Interface changes in an antibody Fv designed against Sphingomonas peptidase M4

The target is a Sphingomonas protein annotated as peptidase M4, and the sequence used may represent a single domain. The site is a largely acidic surface of β-strands that includes an aromatic patch and is bordered by a helix and by loops near both ends of the chain. All structures and effects on binding described here are computed, so they are plausible estimates and not measurements.

Target sequence: MKPHILLPLLALSGALLPTAASAAPKPKLTMAQARAIALKRAPGAIKDAEYEHEGRGWRFSFDILQGKRIHEIGVDAMTGAIVEDKYEALDSKD

Starting Fv: VH: QVQLVQSGAEVKKPGASVKVSCKASGYTFTRKAMHWVRQAPGQGLEYMGWIAPSSGGTNYAQKFQGRVTMTRDTSISTVYMEVRRLRSDDTAVYYCATSIGLHIVWGQGTLVTVSS VL: DIVMTQSPSSLSASVGDRVTITCRASQNVSNLLHWYQHEPGKAPKLLIYAANSLAGGVTSRFSGSGSGTDFTLTISTLQPEDFATYYCLQKYSQLLTFGGGTKVDIK

Binder residues are marked HC (heavy chain) or LC (light chain), and unmarked residues belong to the target. Numbering is sequential along each chain and follows no antibody scheme. In the starting model, HC W50 lies against A24, Y51 and W58, while HC R31, HC K32 and LC K91 pair with acidic side chains. Much of the light chain's contact centres on the stretch from I46 to A49. Each mutant is made from, and compared with, the best design so far.

The double mutant HC T58H/LC L32K has lower predicted affinity than the starting design and is set aside. Originally, HC T58 hydrogen bonds to the backbone of S22 and A24, and LC L32 rests against D48 and A49. A lysine beside D48 might seem complementary, but the mutant cannot be placed on the target reliably, so its contacts are unknown. Either swap could be responsible.

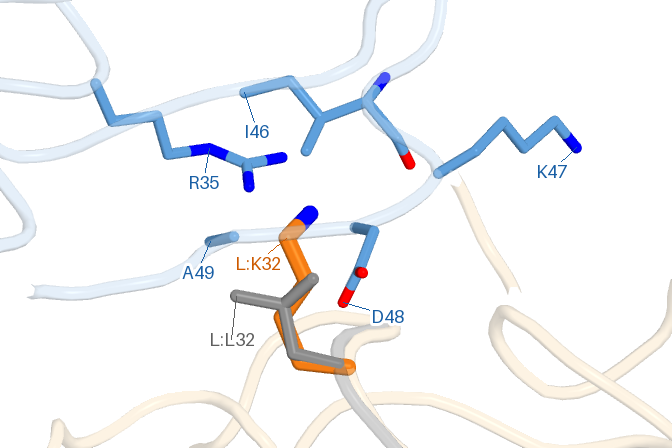
LC L32K is overlaid on the earlier design's pose near R35, K47, D48 and A49, with the old side chain gray, the new one orange and target residues blue. Only one of the repeated predictions is pictured each time, with dashes for its possible hydrogen bonds; the discussion ignores those that don't recur across predictions.

With LC L32F/A50S, predicted binding is reduced, and neither swap is kept. The larger phenylalanine may crowd D48 and A49, while serine adds a polar group where LC A50 lies against K47. Both explanations are tentative, because the swaps come together and the modelled complex is uncertain.

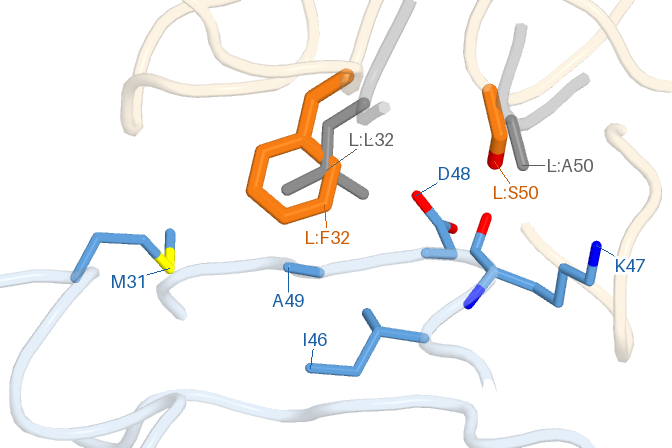
LC L32F/A50S is shown with M31, I46, K47, D48 and A49.

HC L102I is predicted to be beneficial and is carried forward. The leucine, in CDR-H3, sits against K47, D63 and I70, whereas the isoleucine only grazes D48. This loss of contact does not explain the gain, although a β-branched residue may favor a different loop conformation.

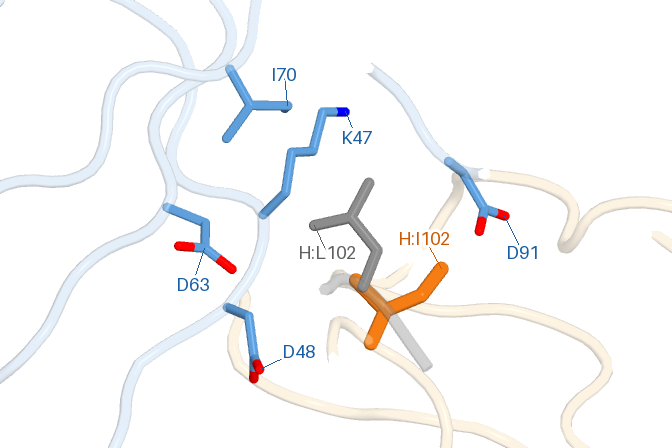
HC L102I is shown with K47, D48, D63, I70 and D91.

The modelled interface deteriorates sharply with HC W50I, so tryptophan stays. Its broad indole ring spans A24, Y51 and W58, and with isoleucine no dependable binding orientation emerges. Hydrophobic character alone appears insufficient here, probably because a smaller, branched side chain cannot cover the aromatic patch.

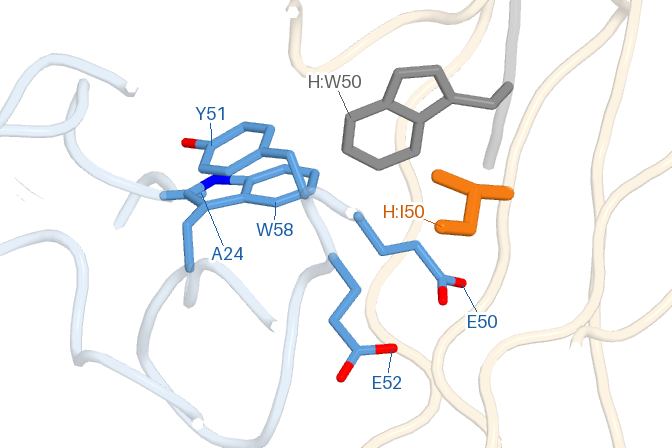
HC W50I is shown with A24, Y51, W58 and their neighbors.

LC Y92F is expected to hurt and is not retained. The tyrosine lies against M31 in the target helix. Phenylalanine keeps the ring and lacks only the hydroxyl, yet the mutant's placement is uncertain. The tyrosine shows no hydrogen bond to the target, so its contacts leave this result unexplained.

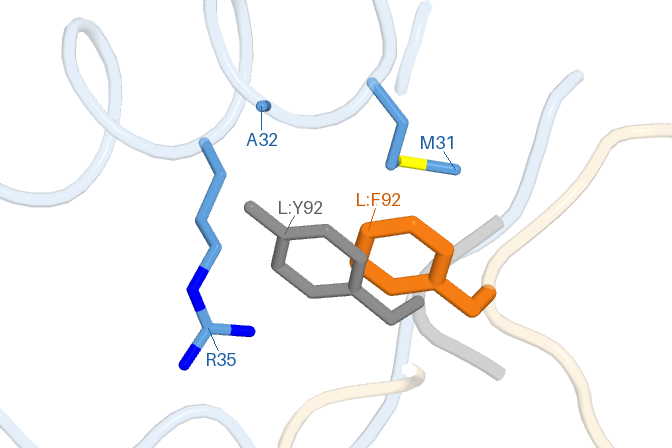
LC Y92F is shown beside M31, A32 and R35.

Predicted binding is improved by HC S55A/G101R, and both swaps are kept. HC A55 lies against H53 just as the serine did. HC G101 only brushes D48 and E50, but the arginine forms salt bridges with E72 and E88 and hydrogen bonds to the backbone of D94. A long, positively charged side chain suits this acidic region and is the likelier source of the gain, although it is not tested alone.

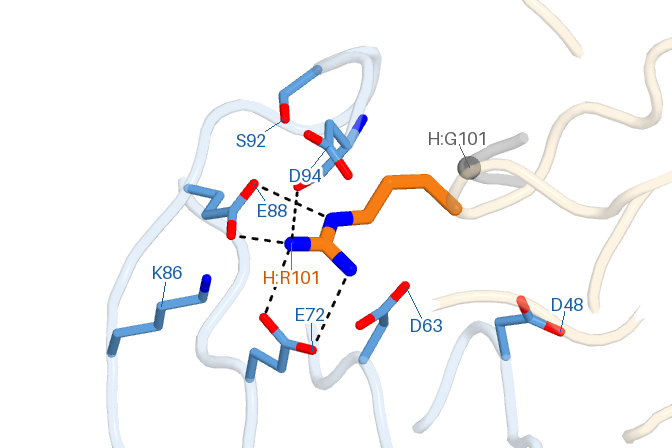
HC G101R is shown with D48, D63, E72, E88, S92 and D94.

The triple mutant HC G57S/HC I104Q/LC Q94T has higher predicted affinity and becomes the best design so far. HC S57 settles against A24 and W58, where glycine made only marginal contact. HC position 104 has no persistent contact with the target before or after, and LC T94 preserves the packing against P27 and Y51. Elsewhere, HC R31 gains a salt bridge with E84, and hydrogen bonds form from HC H35 to E50 and from HC S54 to the H53 backbone. Meanwhile, E50 loses its links to HC S99 and LC K91, and R35 loses its hydrogen bond to LC S30. Closer packing beside W58 may contribute, but no single swap can be credited.

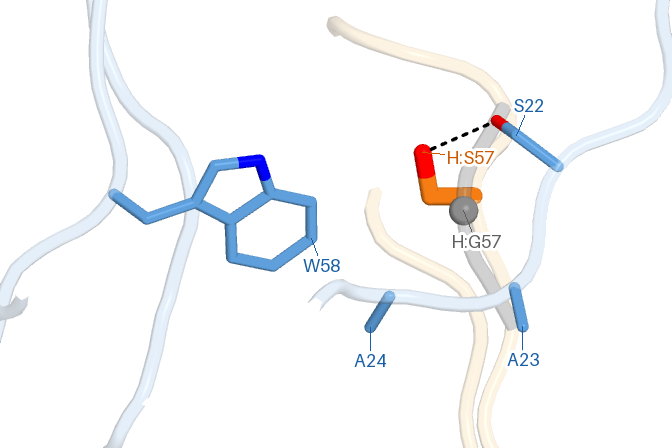
HC G57S is shown with S22, A23, A24 and W58.

LC K91V is predicted to be deleterious, and lysine is retained. The salt bridge to D48 disappears, leaving a valine that scarcely reaches M31 and A49. The contacts of HC H35 with E50 and HC I102 with L90 are also lost. New hydrogen bonds from the HC A33 backbone to E50 and from HC S99 to D48 apparently do not compensate, which suggests that this acidic strand favors a charged partner.

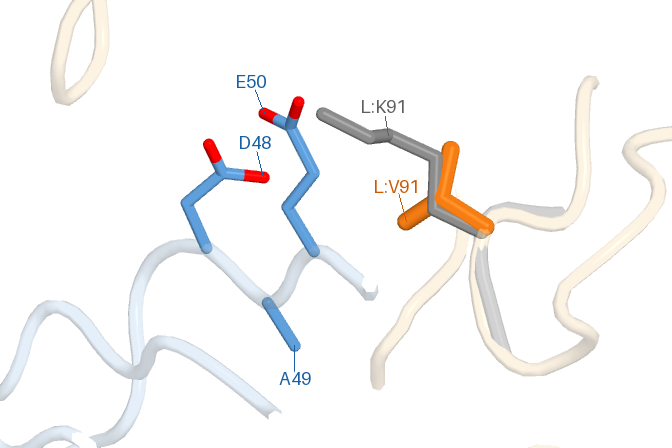
LC K91V is shown with D48, A49 and E50.

For LC N31M/N52W/K91N, predicted affinity is much lower, and all three swaps are discarded. Beforehand, LC N31 hydrogen bonds to the I46 backbone, LC N52 lightly touches K47, and LC K91 pairs with D48. The mutant has no reliably modelled complex. Losing the lysine's charge again probably contributes, and the further decline could reflect methionine's inability to donate a side-chain hydrogen bond or tryptophan's bulk near K47.

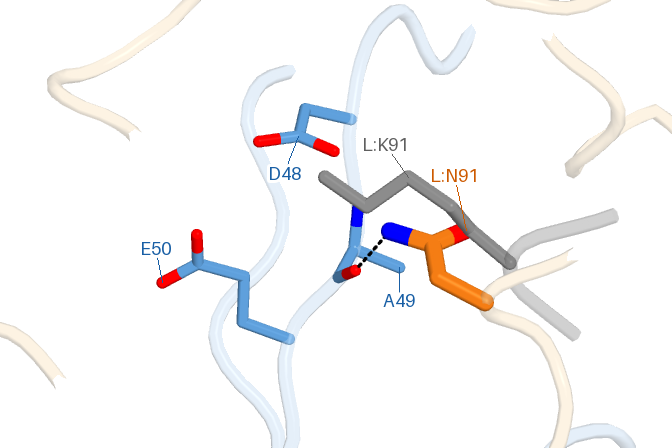
LC K91N is shown with D48, A49 and E50.

HC S99I leaves predicted binding essentially unchanged and is not adopted. By this stage the serine only skims D48 and E50, and isoleucine likewise makes little contact with E50. HC R101 gains a salt bridge with D63, while hydrogen bonds from HC T28 and HC R101 to D94, and from HC H35 to E50, are lost. These shifts may roughly offset one another.

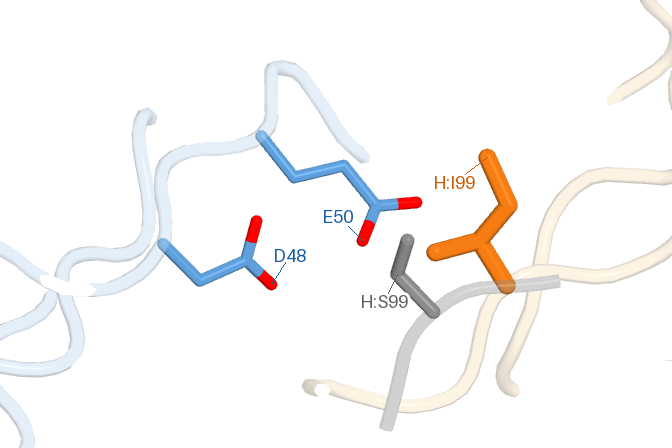
HC S99I is shown beside D48 and E50.

HC G56S is predicted to be neutral, so glycine remains. Both residues make only glancing contact with S22, and the added hydroxyl finds no partner at this edge of the interface.

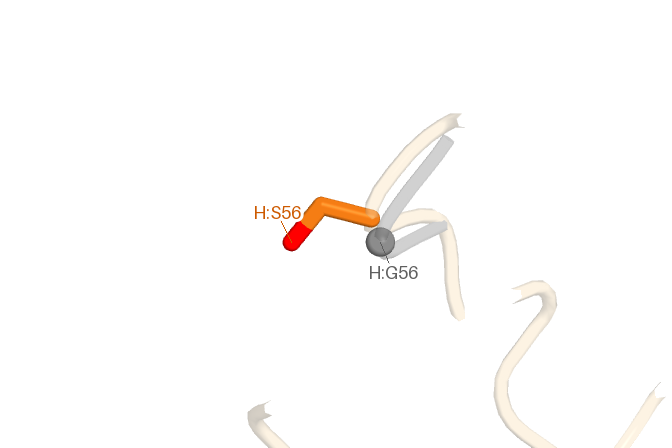
HC G56S is shown, with no target residue close enough to be drawn.

The modelled interface improves with LC H34N, which is carried forward. Histidine lies just within reach of K47 and D48, whereas asparagine has no consistent contact with the target. Direct contacts do not account for the gain. One possibility is that the smaller side chain leaves more room for neighboring binder residues.

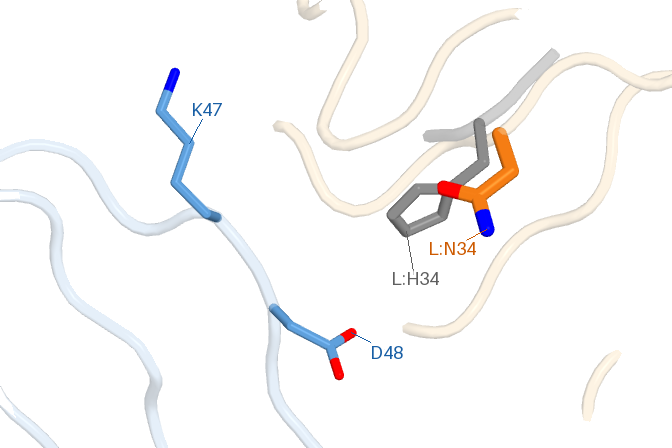
LC H34N is shown with K47 and D48.

Predicted affinity is about the same with HC K32R, and the lysine stays. Either residue forms a salt bridge with E52, which has replaced E72 as this position's partner since the starting design. HC H103 picks up contact with D91 to no evident advantage. The positive charge seems to serve equally well on either side chain.

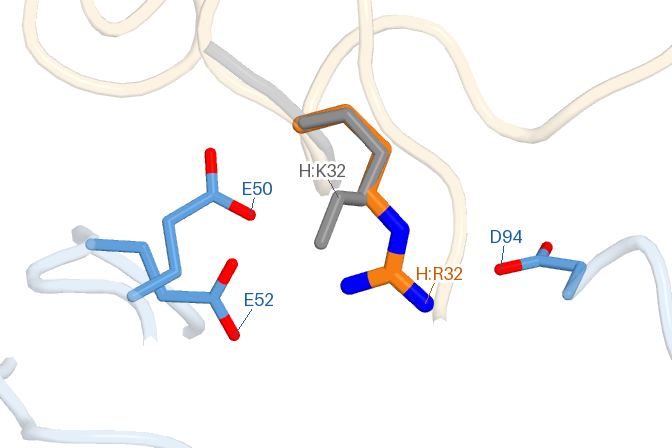
HC K32R is shown with E50, E52 and D94.

HC G56L is expected neither to help nor to hurt and is not kept. Where glycine only brushes S22, leucine lies along T19, A20 and A21 and makes a backbone hydrogen bond with S22. HC A55 also reaches W58, and HC R101 pairs with D63, but HC S54 and HC R101 lose their hydrogen bonds to the backbones of H53 and D94, respectively. The extra contact may be offset by these losses, or may count for little if this target segment is flexible.

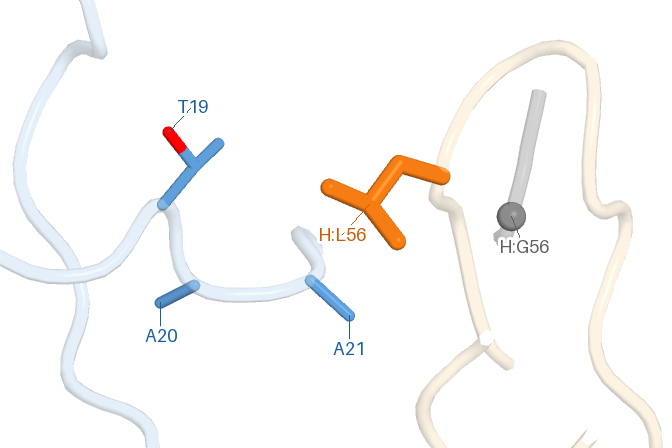
HC G56L is shown with T19, A20 and A21.

With HC T28E, predicted binding is effectively unchanged, and threonine is retained. Its hydrogen bond to D94 gives way to a glutamate with no lasting target contact, and HC S54 loses its bond to the H53 backbone. Both bonds therefore appear dispensable, and the new negative charge is perhaps tolerated because it stays clear of the target.

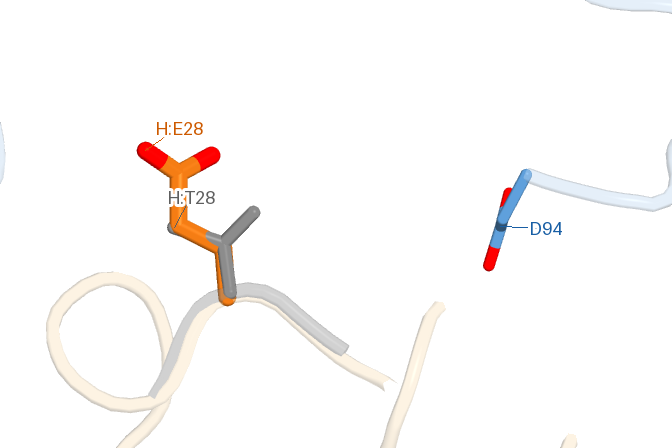
HC T28E is shown with D94.

HC G56V is predicted to be neutral and is not adopted. Unlike glycine, valine rests against A21 and makes a backbone hydrogen bond with S22. Salt bridges appear from HC R101 to D63 and from LC K91 to E50, and HC H103 meets D91, while HC R31 loses its packing against E54 and HC S54 its bond to the H53 backbone. Taken with serine and leucine, this suggests a permissive position where added contact brings no net benefit.

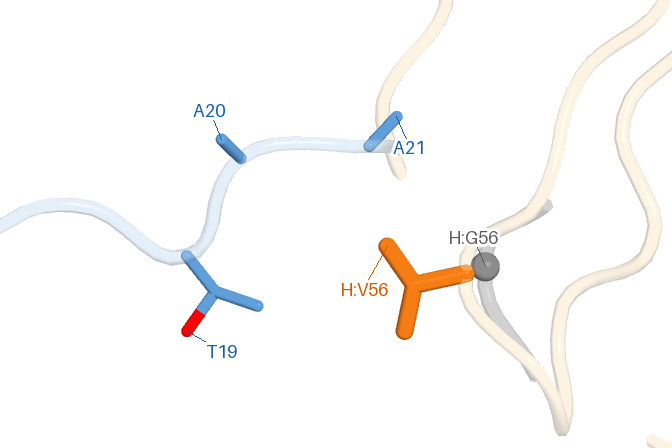
HC G56V is shown with T19, A20 and A21.

The best design overall combines HC S55A/G57S/G101R/L102I/I104Q with LC H34N/Q94T. Its predicted binding is greatly improved over the start, and its interface is modelled with confidence.

Final Fv: VH: QVQLVQSGAEVKKPGASVKVSCKASGYTFTRKAMHWVRQAPGQGLEYMGWIAPSAGSTNYAQKFQGRVTMTRDTSISTVYMEVRRLRSDDTAVYYCATSIRIHQVWGQGTLVTVSS VL: DIVMTQSPSSLSASVGDRVTITCRASQNVSNLLNWYQHEPGKAPKLLIYAANSLAGGVTSRFSGSGSGTDFTLTISTLQPEDFATYYCLQKYSTLLTFGGGTKVDIK

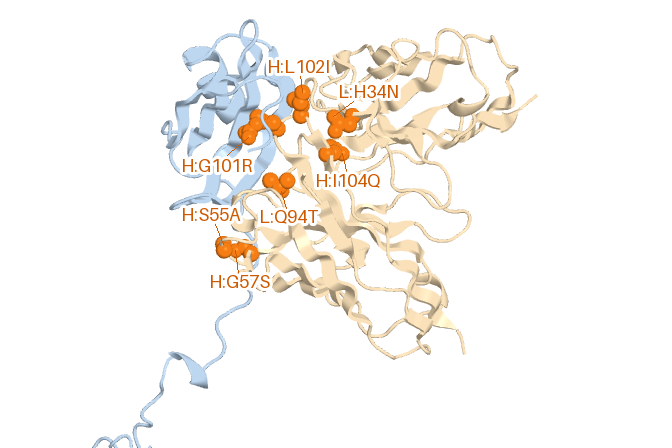
The whole final complex is shown with the target pale blue, the binder pale orange and side chains that differ from the start as orange spheres.

The predictions favor a binder that meets the acidic strands with long, positively charged side chains: LC K91 at D48, HC R101 at E72 and E88, and lysine or arginine at HC position 32 for E52. HC R31, which is never varied, similarly engages E54, E84 and D94. The patch formed by A24, Y51 and W58 favors a broad aromatic residue at HC position 50, and the best design has small residues nearby at HC positions 55 and 57. Isoleucine is preferred over leucine at HC position 102, where it ultimately lies against L90, and asparagine over histidine at LC position 34, despite its lack of steady target contact.

The predictions argue against replacing HC W50 with a smaller aliphatic residue, removing the charge of LC K91 or dropping the hydroxyl of LC Y92. They also support keeping the backbone-binding HC T58 and LC N31 and the nonpolar LC L32 and LC A50, although that evidence comes only from combined swaps. HC positions 28, 56 and 99 tolerate the swaps tried but yield no predicted gain.